# Reading a minibinder interface on an archaeal response regulator domain

The target is a response regulatory domain-containing protein from Archaea, possibly a single domain of it: MIADDSDAIRMVLKDILIIGKHEFVAEASNGLETFEQFKKTNPDIVLLDVAMPKKDGLTVLKEIITHTDQMPKVIMITASDNQVTMRECIRIGASSIYPQAI

The starting design is an 84-residue helical minibinder: SLIEREVRKKARGARNMEDVERIIRDVLKKYLKSMTSEEQIDLMVMLFKILARKMQPLLSEKEMREFFKEFLRILGKTLGEVLS

Structure prediction before any mutation:
Amino acid sequence: MIADDSDAIRMVLKDILIIGKHEFVAEASNGLETFEQFKKTNPDIVLLDVAMPKKDGLTVLKEIITHTDQMPKVIMITASDNQVTMRECIRIGASSIYPQAI
Amino acid sequence: SLIEREVRKKARGARNMEDVERIIRDVLKKYLKSMTSEEQIDLMVMLFKILARKMQPLLSEKEMREFFKEFLRILGKTLGEVLS
């Protein structure tokens, strides 16, 4: 599953999943949509943007952890190189964190 | 991670798509076979984010869209070469 508010970034990430031979099961453009799609599709891998409208990715990450007994691999994308935010995402359960490119 | 540091160091000197292609090929050839499929996704996302961030101030919006297309072409080509 891919959650990012940028259409261009979502398309690249979708193609990365296809190149890596992973099934694309869902996409979302905001935080509310992200958690709805997560519950619906129960993905194994989530590419999650921190800076999304309506609900941010950190809040969504917390909801995913409390909702499921089987934690997916969550790759976080943050709007800043802020180490406090990065450490908080990892502490909560994110597998990897990368600064947002755009 | 140590791989992330290596990629950031290599990306520091990237100025054009030729440099980008060399970095992608070097990193994938070095690490890809030793990784699980989930780790391979992680590596490809890392390459995308680091290289896109480096190239964005050097490219126009139109050129950046071409960068996305070329990045994906190079990625798919190199993945096929390494895993064949």
């Amino acid at each position: 599953m891919i959650a990012d508010d940028s259409d261009a970034i979502r398309m690249v990430l979708k193609d990365i999943l296809i190149i890596g031979k992973h099934e694309f099961v869902a996409e979302a453009s905001n935080g509310l949509e992200t958690f709805e799609q997560f519950k619906k599709t129960n993905p194994d891998i989530v590419l999650l943007d921190v800076a999304m409208p309506k609900k941010d990715g950190l809040t969504v990450l917390k909801e995913i952890i409390t909702h499921t007994d089987q934690m997916p691999k969550v790759i976080m994308i943050t709007a800043s190189d802020n180490q406090v935010t990065m450490r908080e995402c990892i502490r909560i359960g994110a597998s990897s964190i990368y600064p947002q490119a755009i | 991670s140590l791989i992330e540091r290596e990629v950031r160091k290599k990306a520091r000197g990237a100025r054009n798509m030729e440099d980008v292609e060399r970095i992608i090929r070097d990193v994938l050839k070095k690490y890809l076979k030793s990784m699980t499929s989930e780790e391979q996704i992680d590596l490809m996302v890392m390459l995308f984010k680091i290289l896109a961030r480096k190239m964005q101030p050097l490219l126009s919006e139109k050129e950046m869209r071409e960068f996305f297309k070329e990045f994906l072409r190079i990625l798919g080509k190199t993945l096929g070469e390494v895993l064949s």

The site combines a largely hydrophobic target helix (I9, V12, L13, I16, L17, I19), neighbouring strand residues (I45, L47, K73, I75, S96, Y98) and the C-terminal loop (Q100 to I102). Binder helix 3 lies across this surface, while helix 4 mainly meets the target helix.

All structures here are predictions, and every effect on binding comes from assessing the modelled interface, with nothing measured. Each step is compared with the parent sequence, meaning the best design up to that point.

## Step 1: S37H and L72W

Binder S37 makes a backbone hydrogen bond with target H22, and binder L72 rests against target V12, D15 and I19. The predicted effect of mutating both is strongly negative, and the parent sequence stays. The variant cannot be placed reliably, so its contacts are unknown. Tryptophan may crowd the target helix, but the histidine could also be responsible.

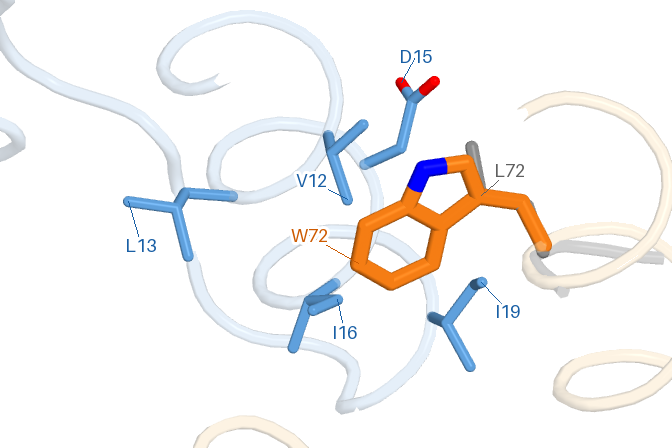
L72W, laid onto the parent's pose, with the old side chain in gray, the new one in orange and target V12, L13, D15, I16 and I19 in blue. These views use one predicted model apiece and draw its polar contacts as dashes; the description keeps to bonds found in a majority of the models.

## Step 2: M44W

Binder M44 leans on I16 of the target helix. With tryptophan here, the design is predicted to bind far more weakly, and the mutation is dropped. No dependable complex emerges. One possibility is that the rigid double ring is too large for the space available.

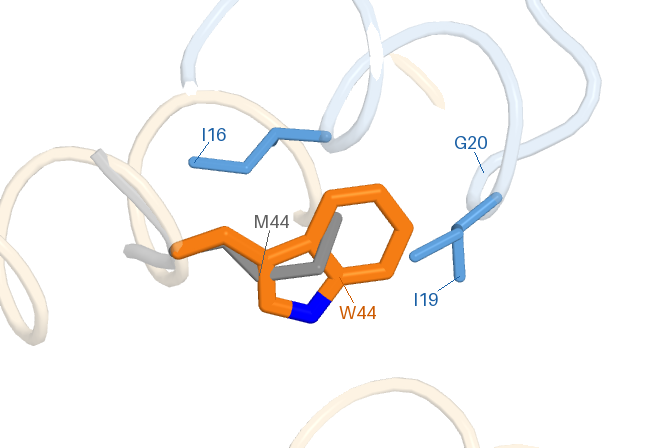
M44W beside target I16, I19 and G20.

## Step 3: A52S and L72F

Binder A52 only grazes target A101, whereas binder L72 covers target V12, D15 and I19. This pair is expected to reduce affinity sharply and is not kept. There is no trustworthy binding mode to inspect. A second loss involving an aromatic residue at 72 casts suspicion on that position, although neither step tests it alone.

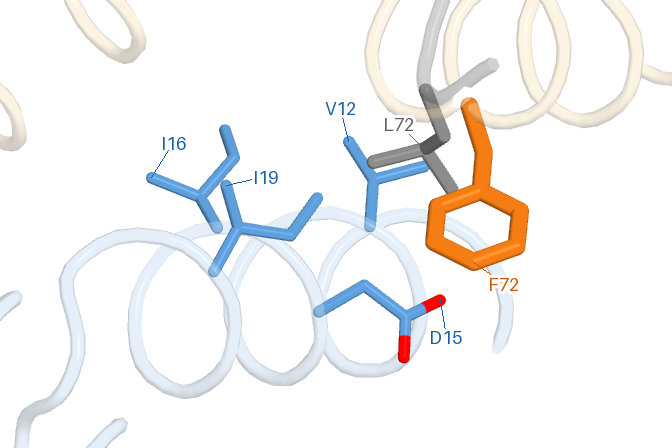
L72F with target V12, D15, I16 and I19.

## Step 4: L75Q

L75, on binder helix 4, makes a hydrophobic contact with target I19. Glutamine is predicted to impair binding severely, so leucine remains. The variant has no well-defined position on the target. A plausible reason is that the amide must give up water to sit against isoleucine, which offers no side-chain hydrogen bond in return.

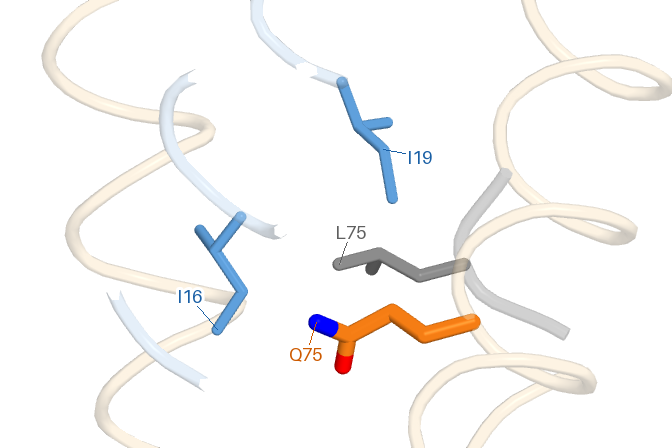
L75Q near target I16 and I19.

## Step 5: M44Y

Tyrosine replaces binder M44, which touches target I16. The predicted effect is neutral, and the parent sequence is unchanged.

Y44 keeps target I16 and reaches G20. Nearby, binder F71 picks up target I16, while binder I41 trades that residue for target I45. These shifts may roughly cancel, and a single ring seems to fit where tryptophan does not.

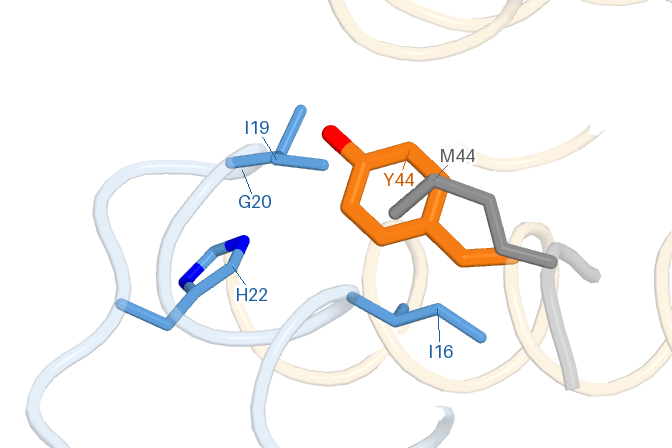
M44Y among target I16, I19, G20 and H22.

## Step 6: A52Y

Binder A52, in marginal contact with target A101, becomes a much larger tyrosine. Predicted binding stays about the same, so alanine is retained. Y52 merely brushes target I9, suggesting that the position has spare room but offers this ring little to grip.

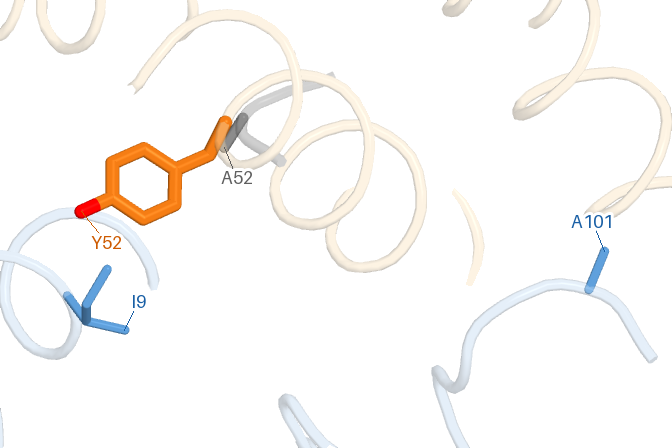
A52Y with target I9 and A101.

## Step 7: V45A

Binder V45 sits centrally, against target L13, L47 and Y98. The alanine variant is predicted to bind much more weakly and is discarded. Its placement is too uncertain to assign contacts. Removing valine's two methyl groups probably leaves a cavity where the target's helix and strands meet, a costly change in the middle of a hydrophobic interface.

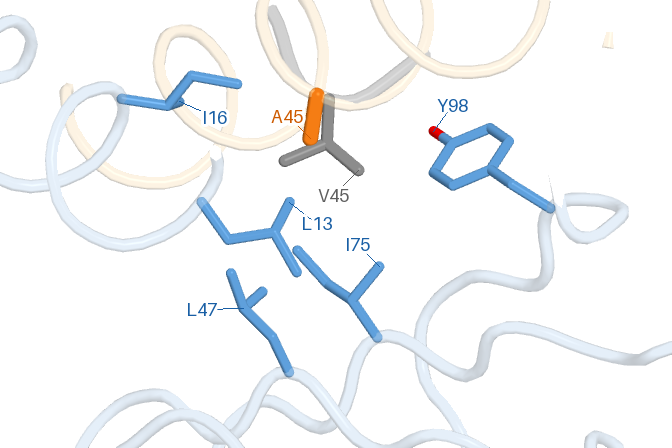
V45A, superimposed on the parent's pose, with target L13, I16, L47, I75 and Y98.

## Step 8: Q56R

Binder Q56 lies against I102 at the end of the target chain. Arginine is expected to leave affinity essentially unchanged and is not adopted. R56 makes only glancing contact with target A101 and forms no salt bridge to the target, so this peripheral position probably contributes little with either residue.

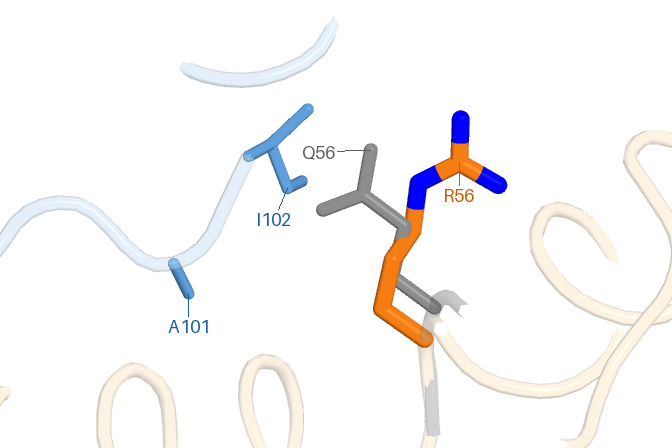
Q56R next to target A101 and I102.

## Step 9: M44L and F68M

Binder M44 contacts target I16, and binder F68 contacts target V12 and I102. Together the mutations have a large negative predicted effect, and neither is kept. The modelled complex is unreliable. Both replacements are hydrophobic, so shape may be the problem: leucine branches where methionine does not, and methionine lacks phenylalanine's flat face. Their contributions cannot be separated.

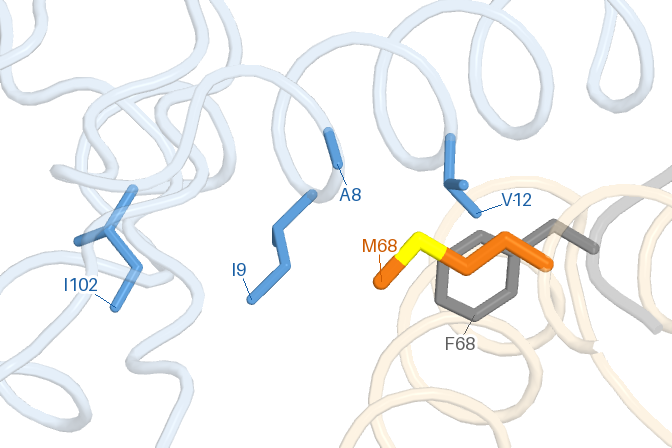
F68M with target A8, I9, V12 and I102.

## Step 10: K49V

Binder K49 runs along target Y98, Q100 and A101 without forming a salt bridge. Valine is predicted to improve binding greatly, and this variant becomes the parent sequence.

V49 retains target Y98 and Q100 and adds I77, a hydrophobic strand residue. Binder E4 also meets target Y98, and binder S37 gains a hydrogen bond to target H22. The likely benefit is that a compact nonpolar side chain fits against the strands without the cost of partly burying a charge.

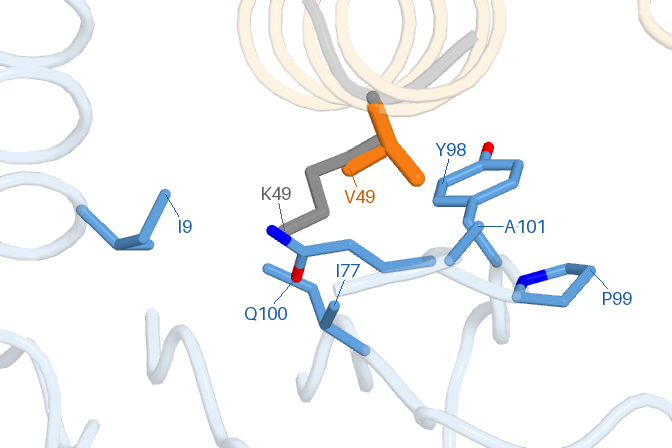
K49V among target I9, I77, Y98, P99, Q100 and A101.

## Step 11: I41V and L72Y

Binder I41 nestles among target I16, L17, G20 and H22, while binder L72 meets target V12, D15 and I19. A steep fall in affinity is expected from this pair, so the parent sequence stands.

V41 holds only target L17 and H22, and Y72 loses target V12. New contacts elsewhere, including binder M44 with target I16's neighbour on the helix face, I19, apparently do not compensate. Both positions cover less of the target helix, and either could account for the loss.

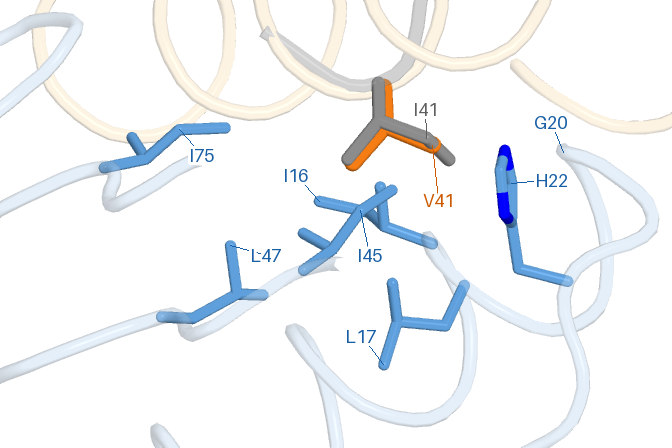
I41V with surrounding target residues, including I16, L17, G20 and H22.

## Step 12: F48L and F68D

Binder F48 spans target I9, V12 and I16, and in this parent binder F68 touches target V12. The double mutant is predicted to bind more weakly and is set aside.

L48 no longer reaches target I9, while D68 stays beside target V12. A carboxylate against a nonpolar side chain is a plausible cost, although the smaller residue at 48 cannot be ruled out.

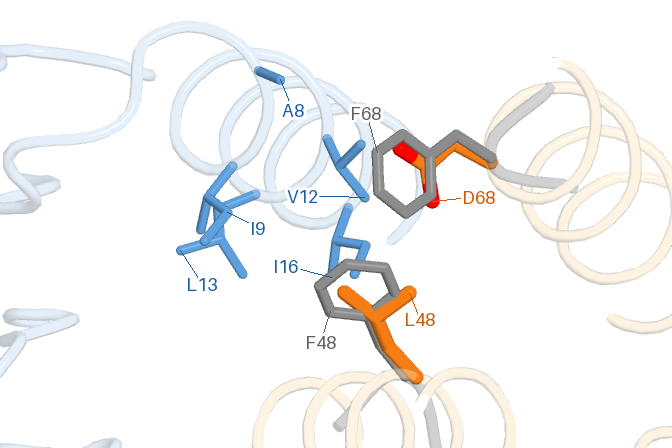
F48L and F68D with target A8, I9, V12, L13 and I16.

## Step 13: D42V and R53K

Binder D42 forms a salt bridge with target K73, hydrogen bonds to S96 and Y98, and touches I75. Binder R53 pairs with target D81 and lies along Q100 and A101. The predicted effect is negative, and both mutations are dropped.

V42 still touches target I75 and Y98 but loses the polar bonds, and target K73 pairs with binder E38 instead. K53 preserves the salt bridge to target D81. That makes position 42 the likelier cause, though it is not isolated.

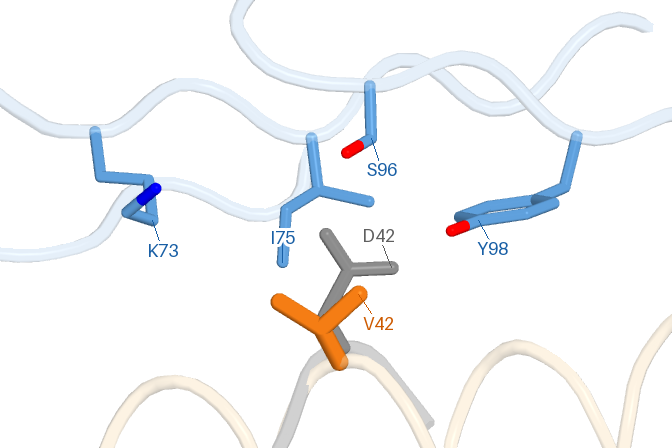
D42V facing target K73, I75, S96 and Y98.

## Step 14: E38F and I41L

Binder E38 lies against target I45 and K73, and binder I41 against target I16, L17, G20 and H22. These mutations are expected to enhance affinity, and both join K49V in the parent sequence.

F38 extends its contacts to target I75 and S95, while L41 exchanges target G20 for I45. Binder F48 and F71 gain target L13 and I16, respectively. Broader hydrophobic coverage seems to outweigh the loss of the salt bridge between binder D42 and target K73, but the credit belongs to the pair.

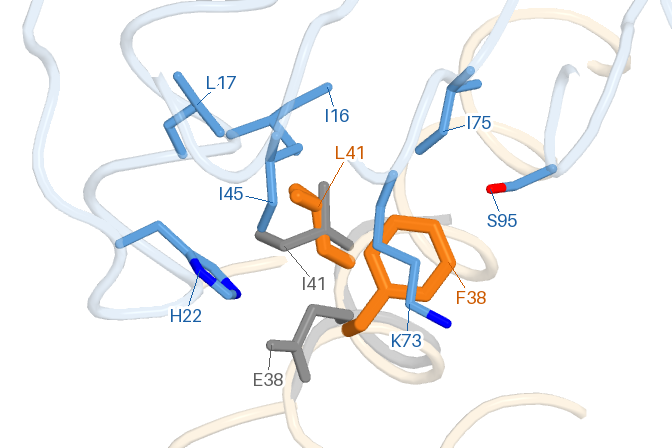
I41L and E38F with target I16, L17, H22, I45, K73, I75 and S95.

## Step 15: V49L and A52W

Binder V49 now contacts target I77, Y98, P99 and Q100, while binder A52 skims target A101. Enlarging both makes no appreciable difference to predicted binding, so neither is carried forward.

W52 reaches target I9, but L49 gives up target P99 and binder L72 loses target V12. The extra bulk may simply redistribute contact, or the mutations may offset each other.

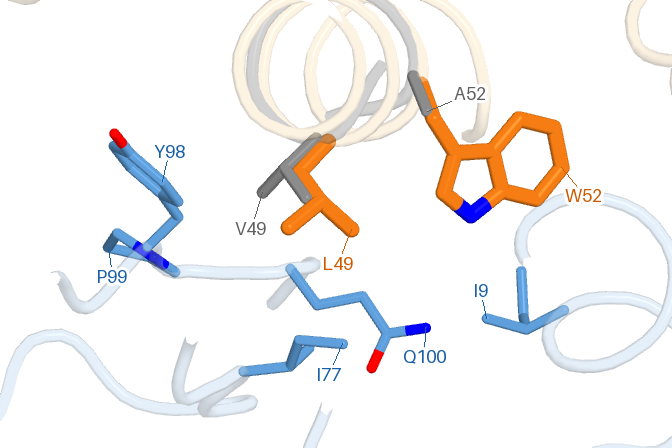
V49L and A52W near target I9, I77, Y98, P99 and Q100.

## Step 16: R53G and L79V

In this parent, binder R53 rests on target Q100 and A101, and binder L79 on target I19. The predicted effect is positive, and the parent sequence takes both mutations.

G53 is scarcely in contact with target Q100, and V79 keeps target I19. Elsewhere, binder R8 gains target I102 and binder F68 gains target A8 and I9, while binder F71 leaves target I16. Contacts at the mutated positions do not explain the gain; smaller side chains may let the binder settle differently.

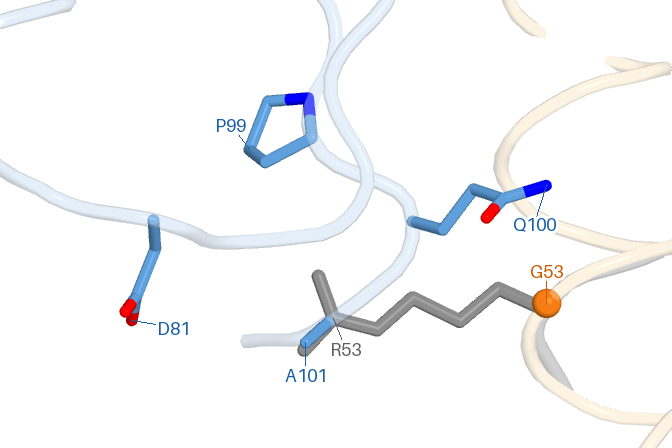
R53G with target D81, P99, Q100 and A101.

## Step 17: F48V

The ring of binder F48 covers target I9, V12, L13 and I16. The valine variant is predicted to bind about as tightly, and the parent sequence keeps phenylalanine.

V48 touches only target I16, and binder F68 loses target A8. The contacts do not explain why this costs so little, a reminder that a well-connected residue is not necessarily essential.

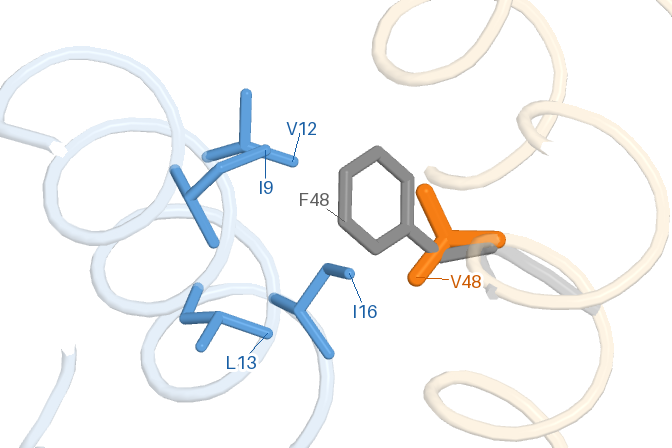
F48V opposite target I9, V12, L13 and I16.

## Step 18: M44F

Binder M44, still against target I16, becomes phenylalanine. No real change in affinity is expected, and methionine stays.

F44 adds target I19 and G20, while binder F48 loses target L13. As with tyrosine, a single ring appears to be accommodated without a net benefit.

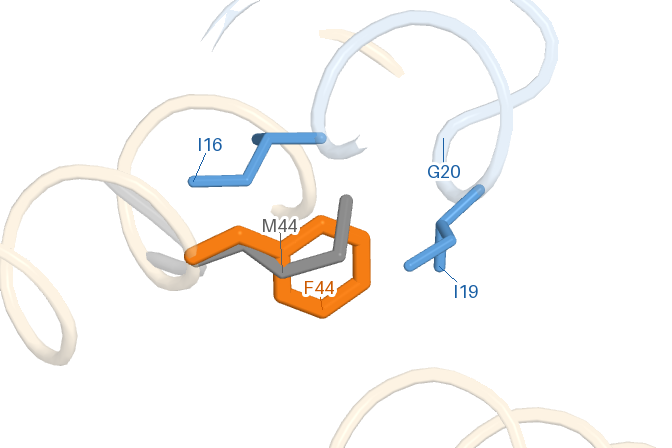
M44F alongside target I16, I19 and G20.

## The best design and what the target wants

The best design comes from step 16 and carries E38F, I41L, K49V, R53G and L79V. It is predicted to bind far more tightly than the start, and its interface is modelled with confidence.

Its sequence is: SLIEREVRKKARGARNMEDVERIIRDVLKKYLKSMTSFEQLDLMVMLFVILAGKMQPLLSEKEMREFFKEFLRILGKTVGEVLS

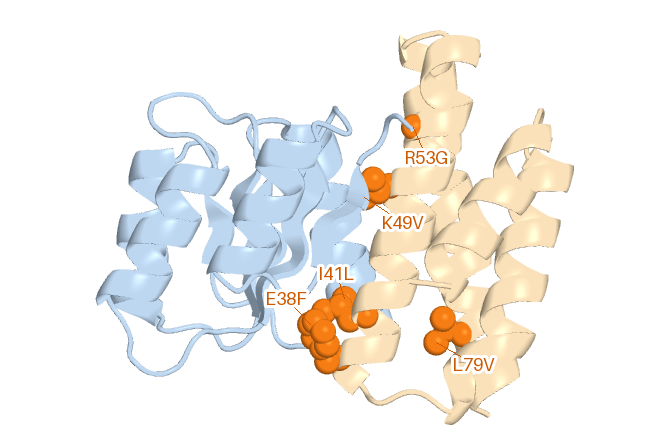
The whole final complex, with the target in pale blue, the binder in pale orange and side chains that differ from the start as orange spheres.

The predictions favor a mostly hydrophobic face on binder helix 3. The clearest evidence is for valine over alanine at 45, facing target L47, I75 and I77 in the final model, and valine over lysine at 49, facing target I77 and Y98. Binder F38 and L41 together extend this surface around target I45. Binder D42 is the polar residue that seems worth keeping, probably for its hydrogen bonds to target S96 and Y98, since its salt bridge disappears in an improved design.

Along the target helix, the predictions favor retaining binder F68, L72 and L75, though only L75 is tested alone. Binder position 44 accepts methionine, phenylalanine or tyrosine, and 48 accepts phenylalanine or valine in the final background. Binder positions 52 and 56 gain nothing from the larger residues tried, while the smaller G53 and V79 are favored as a pair.

The binder changes the predictions most clearly disfavor are alanine at 45, lysine at 49, glutamine at 75 and tryptophan at 44. Aromatic residues at 72, valine at 41 or 42, and methionine or aspartate at 68 also look best avoided, although that evidence comes entirely from double mutants.